Changing a minibinder against a CarD family transcriptional regulator

The target is a CarD family transcriptional regulator from Eubacteriales.

Target sequence: MYTVGEKVAHPMHGAGVIEQILPREEGGKERLFYLLRLCVGSMTLLLPCDSCGAVGLRPTVSREEAQNLLDSLEEIPVCQEGNWNQRYKDNMQRIRSGDLEQVAVVIRSLRRRDGQKNLSTGERKMLSSAKKILVSELSLVLEQDYGQIEHIVEKTLV

Starting binder sequence: QIVIDFPASPFAKDLIDLIARREPEIIRSLPGVKASRPGRLKSALISDDNRTATLEFETDDGRRFYIDLDLDDDGRLRAEVRRAQ

Backbone model:
């Protein structure tokens, strides 16, 4: 169970902070909800506490882990093996893994491919989501401006 | 589609309290929805200015739908229902 003030990452919406835990009665029983302030998009997300595992909510990486990744972005490999279906599936698994290094692999691989060929609509949405996940979590954990982190990622993961 | 007057400046908490209190009535009163059972709130995504929200509900039989809320400058709440798939 997360506590107020804890930094967490949502697999679809990116990183945010647990702002409140709200009790609400639902069907005669008390149910707890997290109120999650998202780093990106000026949005707040309300989630039942009992479904965070199924959703894939997780703690953010440590400050040290975030800094190490940011410092080593130039070393992130490109993975372009297989046909379109295999690459798409592999990239979805990398994003869902909760491993930011794997998310960075997706970003670099798709950007490299976009420079060679146009990305499909699905690949472009995947790239956008992967960037939001990585940049929001690094920005939140390192307490650095989102635009500044975004710029570093855009310059390096190519 | 449906306009519900709110007091000035409803917050995320107040909006969710209103919806939770009226969830079956709101679902049944929305155009194009024939829900026979109240849904459970799966998530709510609310803009920081409290002018828009998307609520995700799941019925007892596992069907999911969304209620998109938009609060205009006059304090009127517009609501639209979308099915998830």
């Amino acid at each position: 169970m997360y506590t107020v003030g804890e930094k967490v990452a949502h697999p679809m919406h990116g990183a945010g902070v647990i702002e409140q835990i709200l009790p609400r009665e639902e069907g005669g029983k008390e149910r707890l909800f997290y109120l999650l302030r998202l780093c990106v998009g000026s949005m707040t997300l309300l989630l039942p506490c009992d479904s965070c595992g199924a959703v894939g909510l997780r703690p953010t990486v440590s400050r040290e882990e975030a800094q190490n990744l940011l410092d080593s972005l130039e070393e992130i490999p490109v993975c372009q093996e297989g046909n379109w279906n295999q690459r798409y599936k592999d990239n979805m698994q990398r994003i869902r893994s909760g491993d930011l290094e794997q998310v960075a692999v997706v970003i670099r691989s798709l950007r490299r491919r976009d420079g060679q060929k146009n990305l499909s609509t699905g690949e472009r949405k995947m790239l956008s989501s992967a960037k939001k996940i990585l940049v929001s979590e690094l920005s939140l954990v390192l307490e650095q401006d989102y635009g500044q982190i975004e710029h570093i990622v855009e310059k390096t993961l190519v | 589609q449906i306009v519900i007057d709110f007091p000035a400046s409803p917050f995320a908490k107040d909006l969710i309290d209103l919806i939770a209190r009226r969830e079956p009535e709101i679902i049944r009163s929305l155009p194009g929805v024939k829900a026979s059972r109240p849904g459970r709130l799966k998530s709510a995504l609310i803009s920081d200015d409290n002018r828009t929200a998307t609520l995700e509900f799941e019925t007892d039989d596992g069907r999911r739908f969304y209620i998109d809320l938009d609060l205009d400058d006059d304090g009127r709440l517009r609501a639209e229902v979308r099915r998830a798939q």

Every structure and every effect on binding described here comes from computation, not experiment.

1. The first change is D17V, in the binder's first helix, where D17 forms a salt bridge with target R24. Predicted binding is about the same. The binder shifts, V17 finds no steady partner, and binder D48 loses its hydrogen bond to target T44. The salt bridge appears dispensable, but the starting sequence remains the working design.

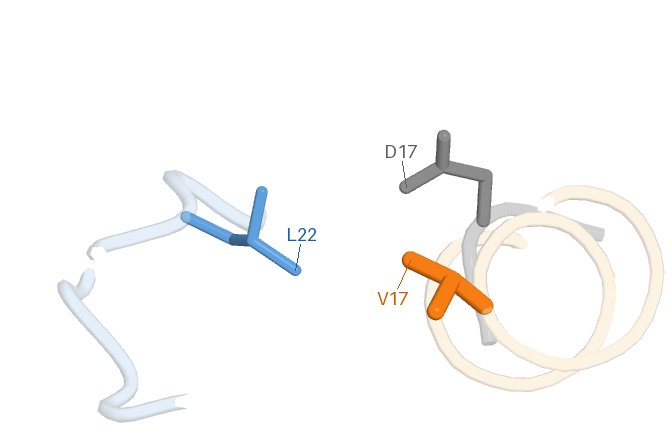
D17V near target L22, with the old binder overlaid on the new pose; in close-ups the old side chain is gray, the new one orange and target residues blue. In every panel, a dashed line is a polar contact in that particular model; the description keeps to bonds found in a majority of the models.

2. This trial combines I4V/K42L/S43E. Binder I4 has no steady target contact, while K42 and S43, in the second strand, graze target L46, L47 and their neighbors. Predicted affinity hardly moves, and the changes are dropped. E43 hydrogen-bonds to target H10 and H13, but the binder shifts and its R40 loses a salt bridge with target E26. Gains and losses may cancel.

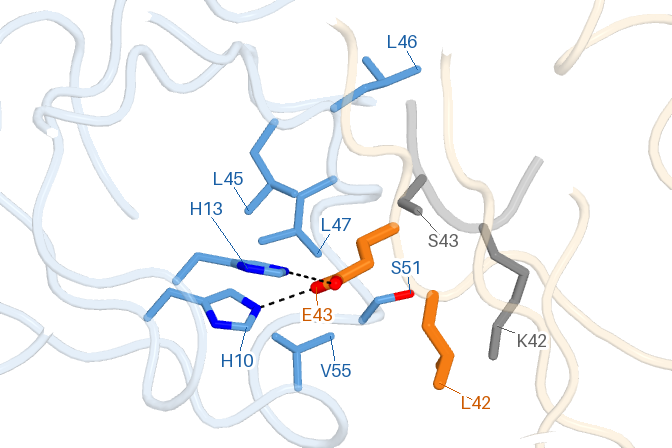
S43E and K42L with target H10, H13, L45, L47 and V55.

3. L41A alters a second-strand residue whose backbone hydrogen-bonds to target R31. The change is predicted to impair binding and is discarded. No reliable binding pose emerges. Alanine keeps the same backbone groups, so the leucine's bulk probably matters, perhaps by supporting the strand.

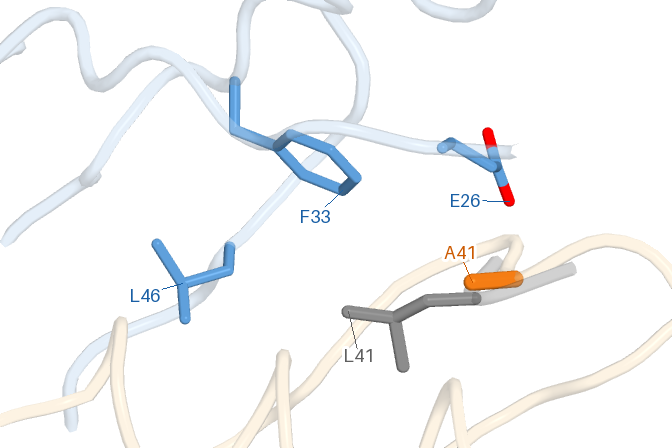
L41A with target E26, F33 and L46.

4. L41F replaces the same leucine, with its backbone bond to target R31, by an aromatic residue. Predicted binding is essentially unchanged, so leucine stays. F41 packs against target F33 and P48, while binder R40 and D48 lose polar contacts. Together with trial 3, this suggests that the position suits a large hydrophobic side chain.

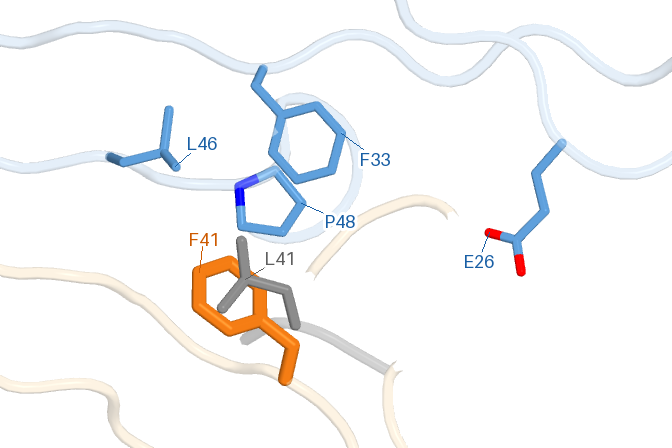
L41F with target E26, F33, L46 and P48.

5. Next comes A44V/D48N. Binder A44 pairs backbone to backbone with target L46; D48, in the loop after the strand, forms a salt bridge with target R37 and contacts S42, M43 and T44. The pair leaves predicted affinity about level and is not kept. V44 preserves the pairing and N48 hydrogen-bonds to target R37, so a neutral polar group seems able to stand in for the charge.

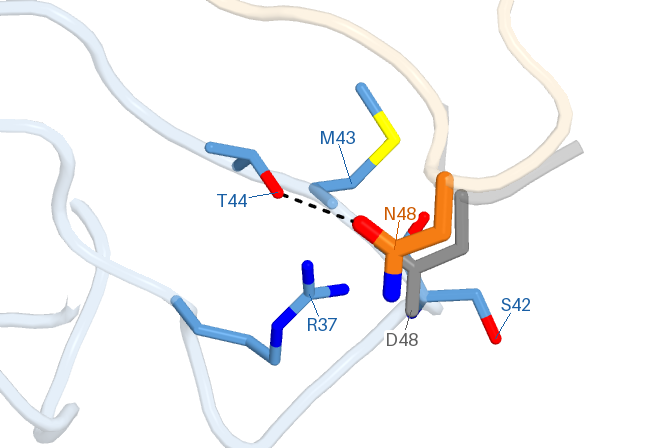
D48N with target R37, S42, M43 and T44.

6. I16W/L41K changes a helix residue that packs against target R24 and the strand leucine bonded to target R31. Predicted binding is much weaker, and both changes are rejected. The binder cannot be placed with confidence. Tryptophan may crowd the interface, or lysine may be a poor substitute for a hydrophobic residue; the trial cannot separate the two.

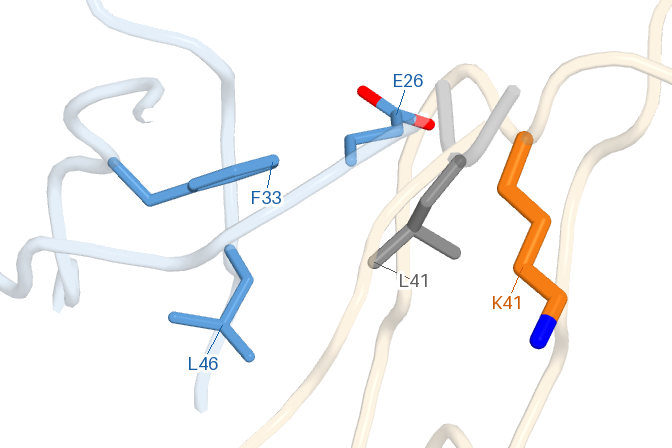
L41K with target E26, F33 and L46.

7. I16T puts a smaller, more polar residue in place of the isoleucine lying against target R24. It is predicted to improve binding and enters the working design. The binder shifts: T16 packs against target L35, while binder L41 and the backbone of I19 now reach target R24. Binder D48 loses hydrogen bonds to target S42 and T44. The smaller side chain probably lets the helix settle more favorably.

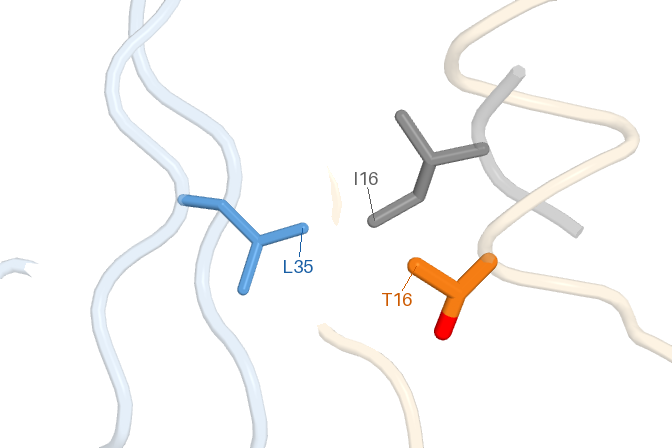
I16T with target L35, the old binder overlaid on the new pose.

8. In S43A/I46V/D48V, binder S43 lightly touches target L45 to L47, I46 pairs with the backbone of target T44, and D48 rests against target S42. Predicted affinity is lower, so the working design stands. The strand pairing survives, and V48 even adds a backbone bond to target S42. The contacts do not explain the decline.

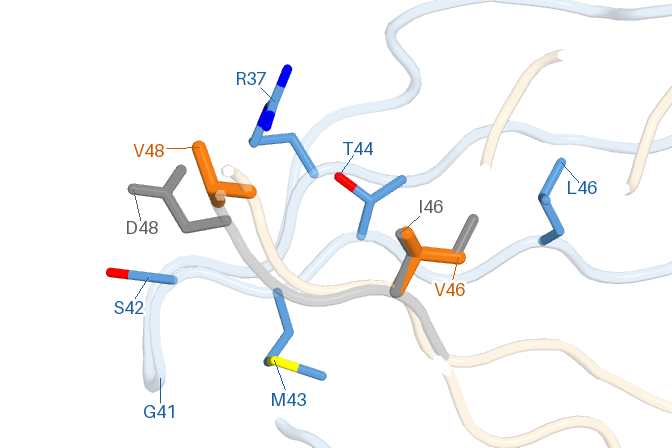
D48V and I46V with target R37, S42, M43, T44 and L46.

9. R28V/K42L alters a helix arginine with no steady target contact and a lysine that brushes target L46 to P48. The combination is predicted to impair binding severely and is set aside. The L42 backbone bonds to target S51, but the binder shifts, and its I19 and L41 lose their hold on target R24. K42L was tolerated in trial 2, so R28V or the new context may be responsible.

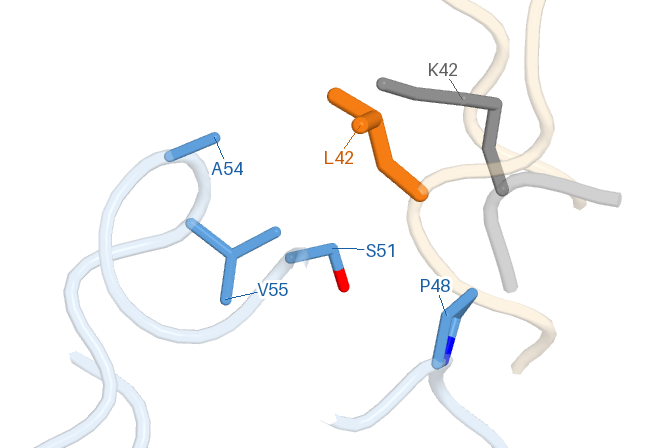
K42L with target P48, S51, A54 and V55.

10. R21L/R28Q/A44P changes two helix arginines, neither in steady contact with the target, and the alanine paired with target L46. Predicted binding is far weaker, and nothing is kept. No dependable pose is found. Proline lacks a backbone NH and fits poorly in a paired strand, making A44P the likeliest cause, though it is not tested alone.

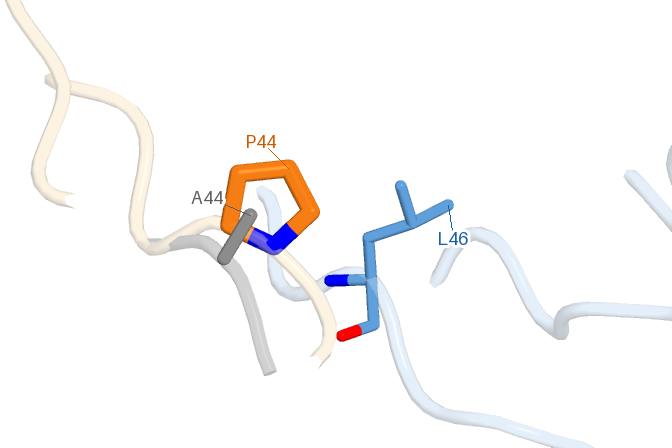
A44P with target L46, the variant overlaid on the earlier pose.

11. A20I/I27A alters two helix positions: A20 only skims target L22 to R24, and I27 has no steady target contact. Predicted affinity is higher, and both changes join the working design. I20 packs against target L22, R24, F33 and L46, and its backbone bonds to R24. Binder I19 also reaches target L46, and E23 forms a salt bridge with target R31, although binder L41 leaves target R24 and E26. Filling a largely hydrophobic patch plausibly explains the gain, but I27A may contribute.

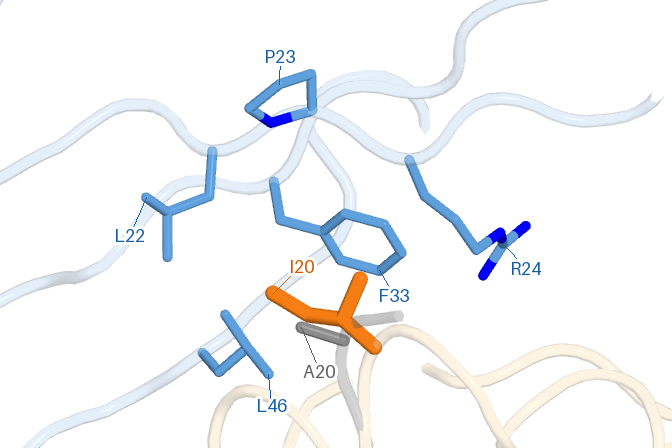
A20I with target L22, P23, R24, F33 and L46, the old binder overlaid on the new pose.

12. The changes are R21T/L41V/A44P. Binder R21 grazes target R24, L41 now packs against target P48 and bonds through its backbone to S51, and A44 pairs with target L46. Predicted affinity is much lower, and the variant is dropped. Its placement is uncertain. Proline again probably disrupts the pairing, and valine may be too short at position 41.

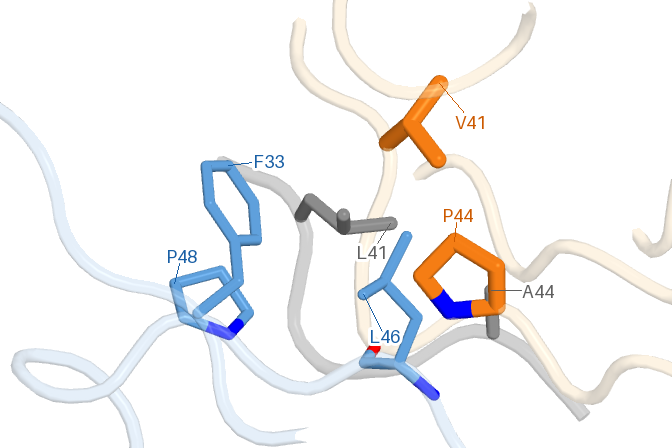
A44P and L41V with target F33, L46 and P48.

13. In R21Y/L45S/D48E, binder R21 lies just within reach of target R24, L45 packs against target M43 and L45, and D48 contacts target R37 and S42. This set is predicted to impair binding greatly and is not carried forward. It yields no trustworthy pose. Serine would strip hydrophobic packing from the strand, a plausible cause that the accompanying changes leave unproven.

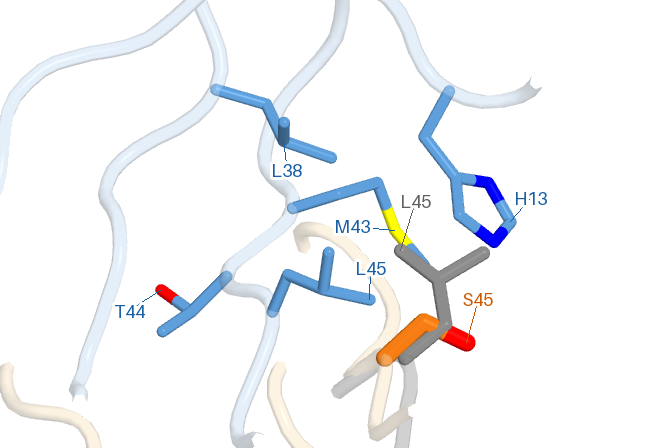
L45S with target H13, L38, M43, T44 and L45, the variant overlaid on the earlier pose.

14. I20T/E23Y/L41V alters three contact residues. Binder I20 covers the patch around target F33 and L46, E23 forms salt bridges with target R24 and R31, and L41 sits against target P48. Predicted binding is much weaker, leaving the working design as it is. No pose is well defined. Two hydrophobic side chains shrink and a complementary charge disappears, any of which could matter.

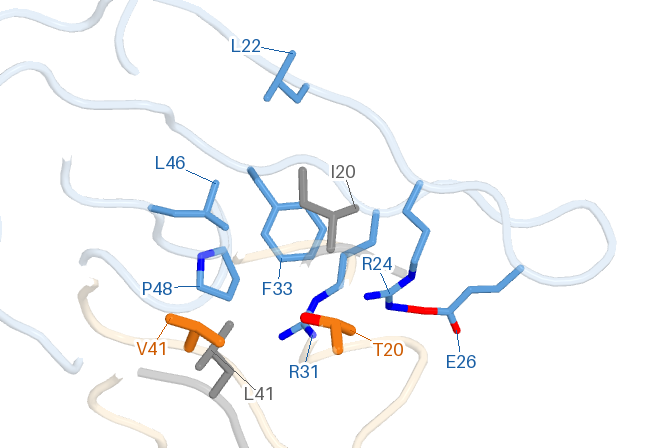
I20T and L41V with target L22, R24, F33, L46 and P48, the variant overlaid on the earlier pose.

15. For I19M/K42I/L45W, the original residues pack against the target: I19 on L46, K42 on V55, and binder L45 on target M43 and L45. Predicted affinity is far lower, and the changes are discarded. The complex has no reliable arrangement. Tryptophan may be too large at position 45, though neither other change is ruled out.

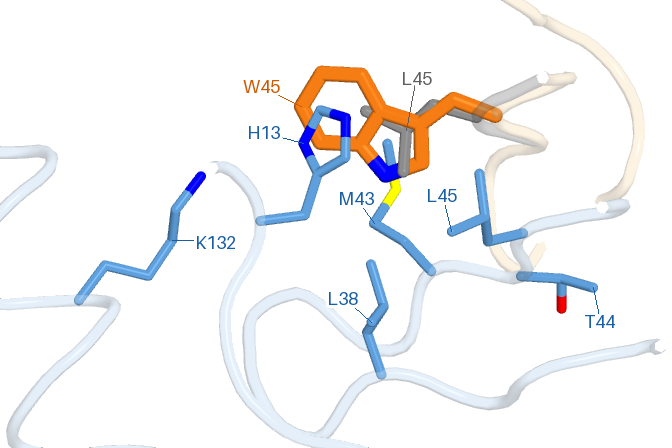
L45W with target H13, L38, M43, T44, L45 and K132.

16. R21E/K42L/S43E changes a helix arginine that skims target R24 and two strand residues, K42 against target V55 and S43 against target L45. Predicted binding is stronger, and this becomes the working design. E43 hydrogen-bonds to target H10 and H13 and packs against H10 and L45; L42 makes only light contacts, and E21 no steady ones. A carboxylate suits histidine donors, and R21E removes positive charge near target R24. Yet the same hydrogen bonds brought no gain in trial 2, so any benefit from them probably depends on the other changes.

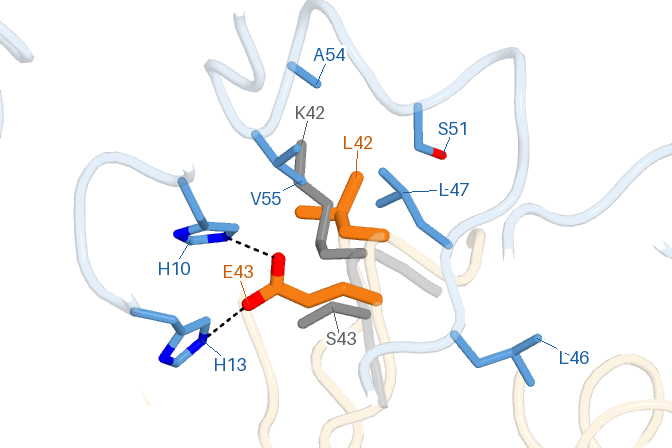
S43E and K42L with target H10, H13, L47, S51 and V55.

17. In D17R/L41F/V81R, binder D17 forms a salt bridge with target R24, L41 contacts target P48 and S51, and V81 has no steady target contact. Predicted binding stays about the same, and the changes are not adopted. F41 adds packing against target F33, while R17 gives up the salt bridge and binder E43 loses its bond to target H13. As in trials 1 and 4, position 17 appears permissive and phenylalanine acceptable at 41.

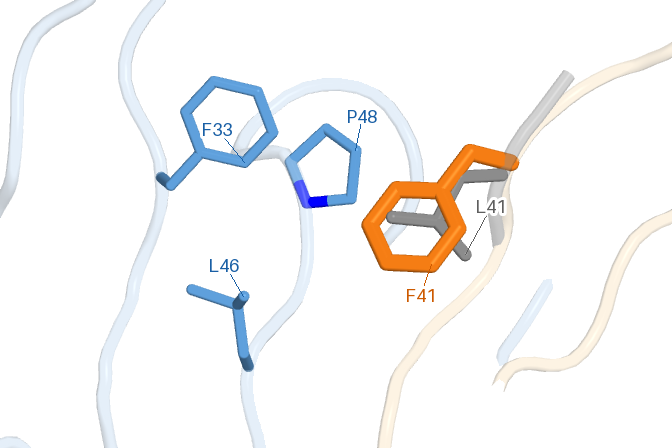
L41F with target F33, L46 and P48.

The best design is that of trial 16, carrying I16T/A20I/R21E/I27A/K42L/S43E. Its predicted binding is far stronger than that of the starting binder, and its interface is modelled with confidence.

Final binder sequence: QIVIDFPASPFAKDLTDLIIEREPEIARSLPGVKASRPGRLLEALISDDNRTATLEFETDDGRRFYIDLDLDDDGRLRAEVRRAQ

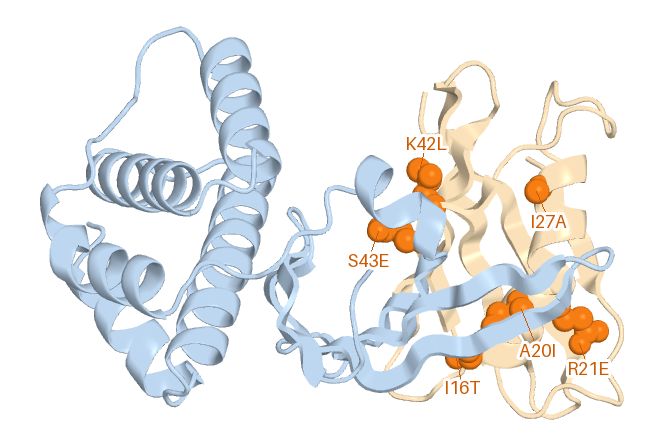
The final complex, with the target pale blue, the binder pale orange and side chains that differ from the start as orange spheres.

The predictions favor a binder that pairs a strand with this target and lays a helix alongside. Binder A44 and I46 supply backbone bonds to target L46 and T44. The strand also appears to need a large hydrophobic residue at 41, leucine or phenylalanine, near target P48, and leucine at 45 against target M43 and L45. Glutamate at 43 complements target H10 and H13, although its benefit is never isolated.

On the helix, the predictions favor a small threonine at 16 against target L35, the only improvement traced to a single change. Isoleucines at 19 and 20 cover target L46, with I20 also reaching F33 and R24, and glutamate at 23 meets target R31. The negative charges at binder positions 17 and 48 appear less important.

The predictions argue against alanine at 41. With less certainty, because these changes come in combinations, they also disfavor proline at 44, valine or lysine at 41, serine or tryptophan at 45, tryptophan at 16 and threonine at 20.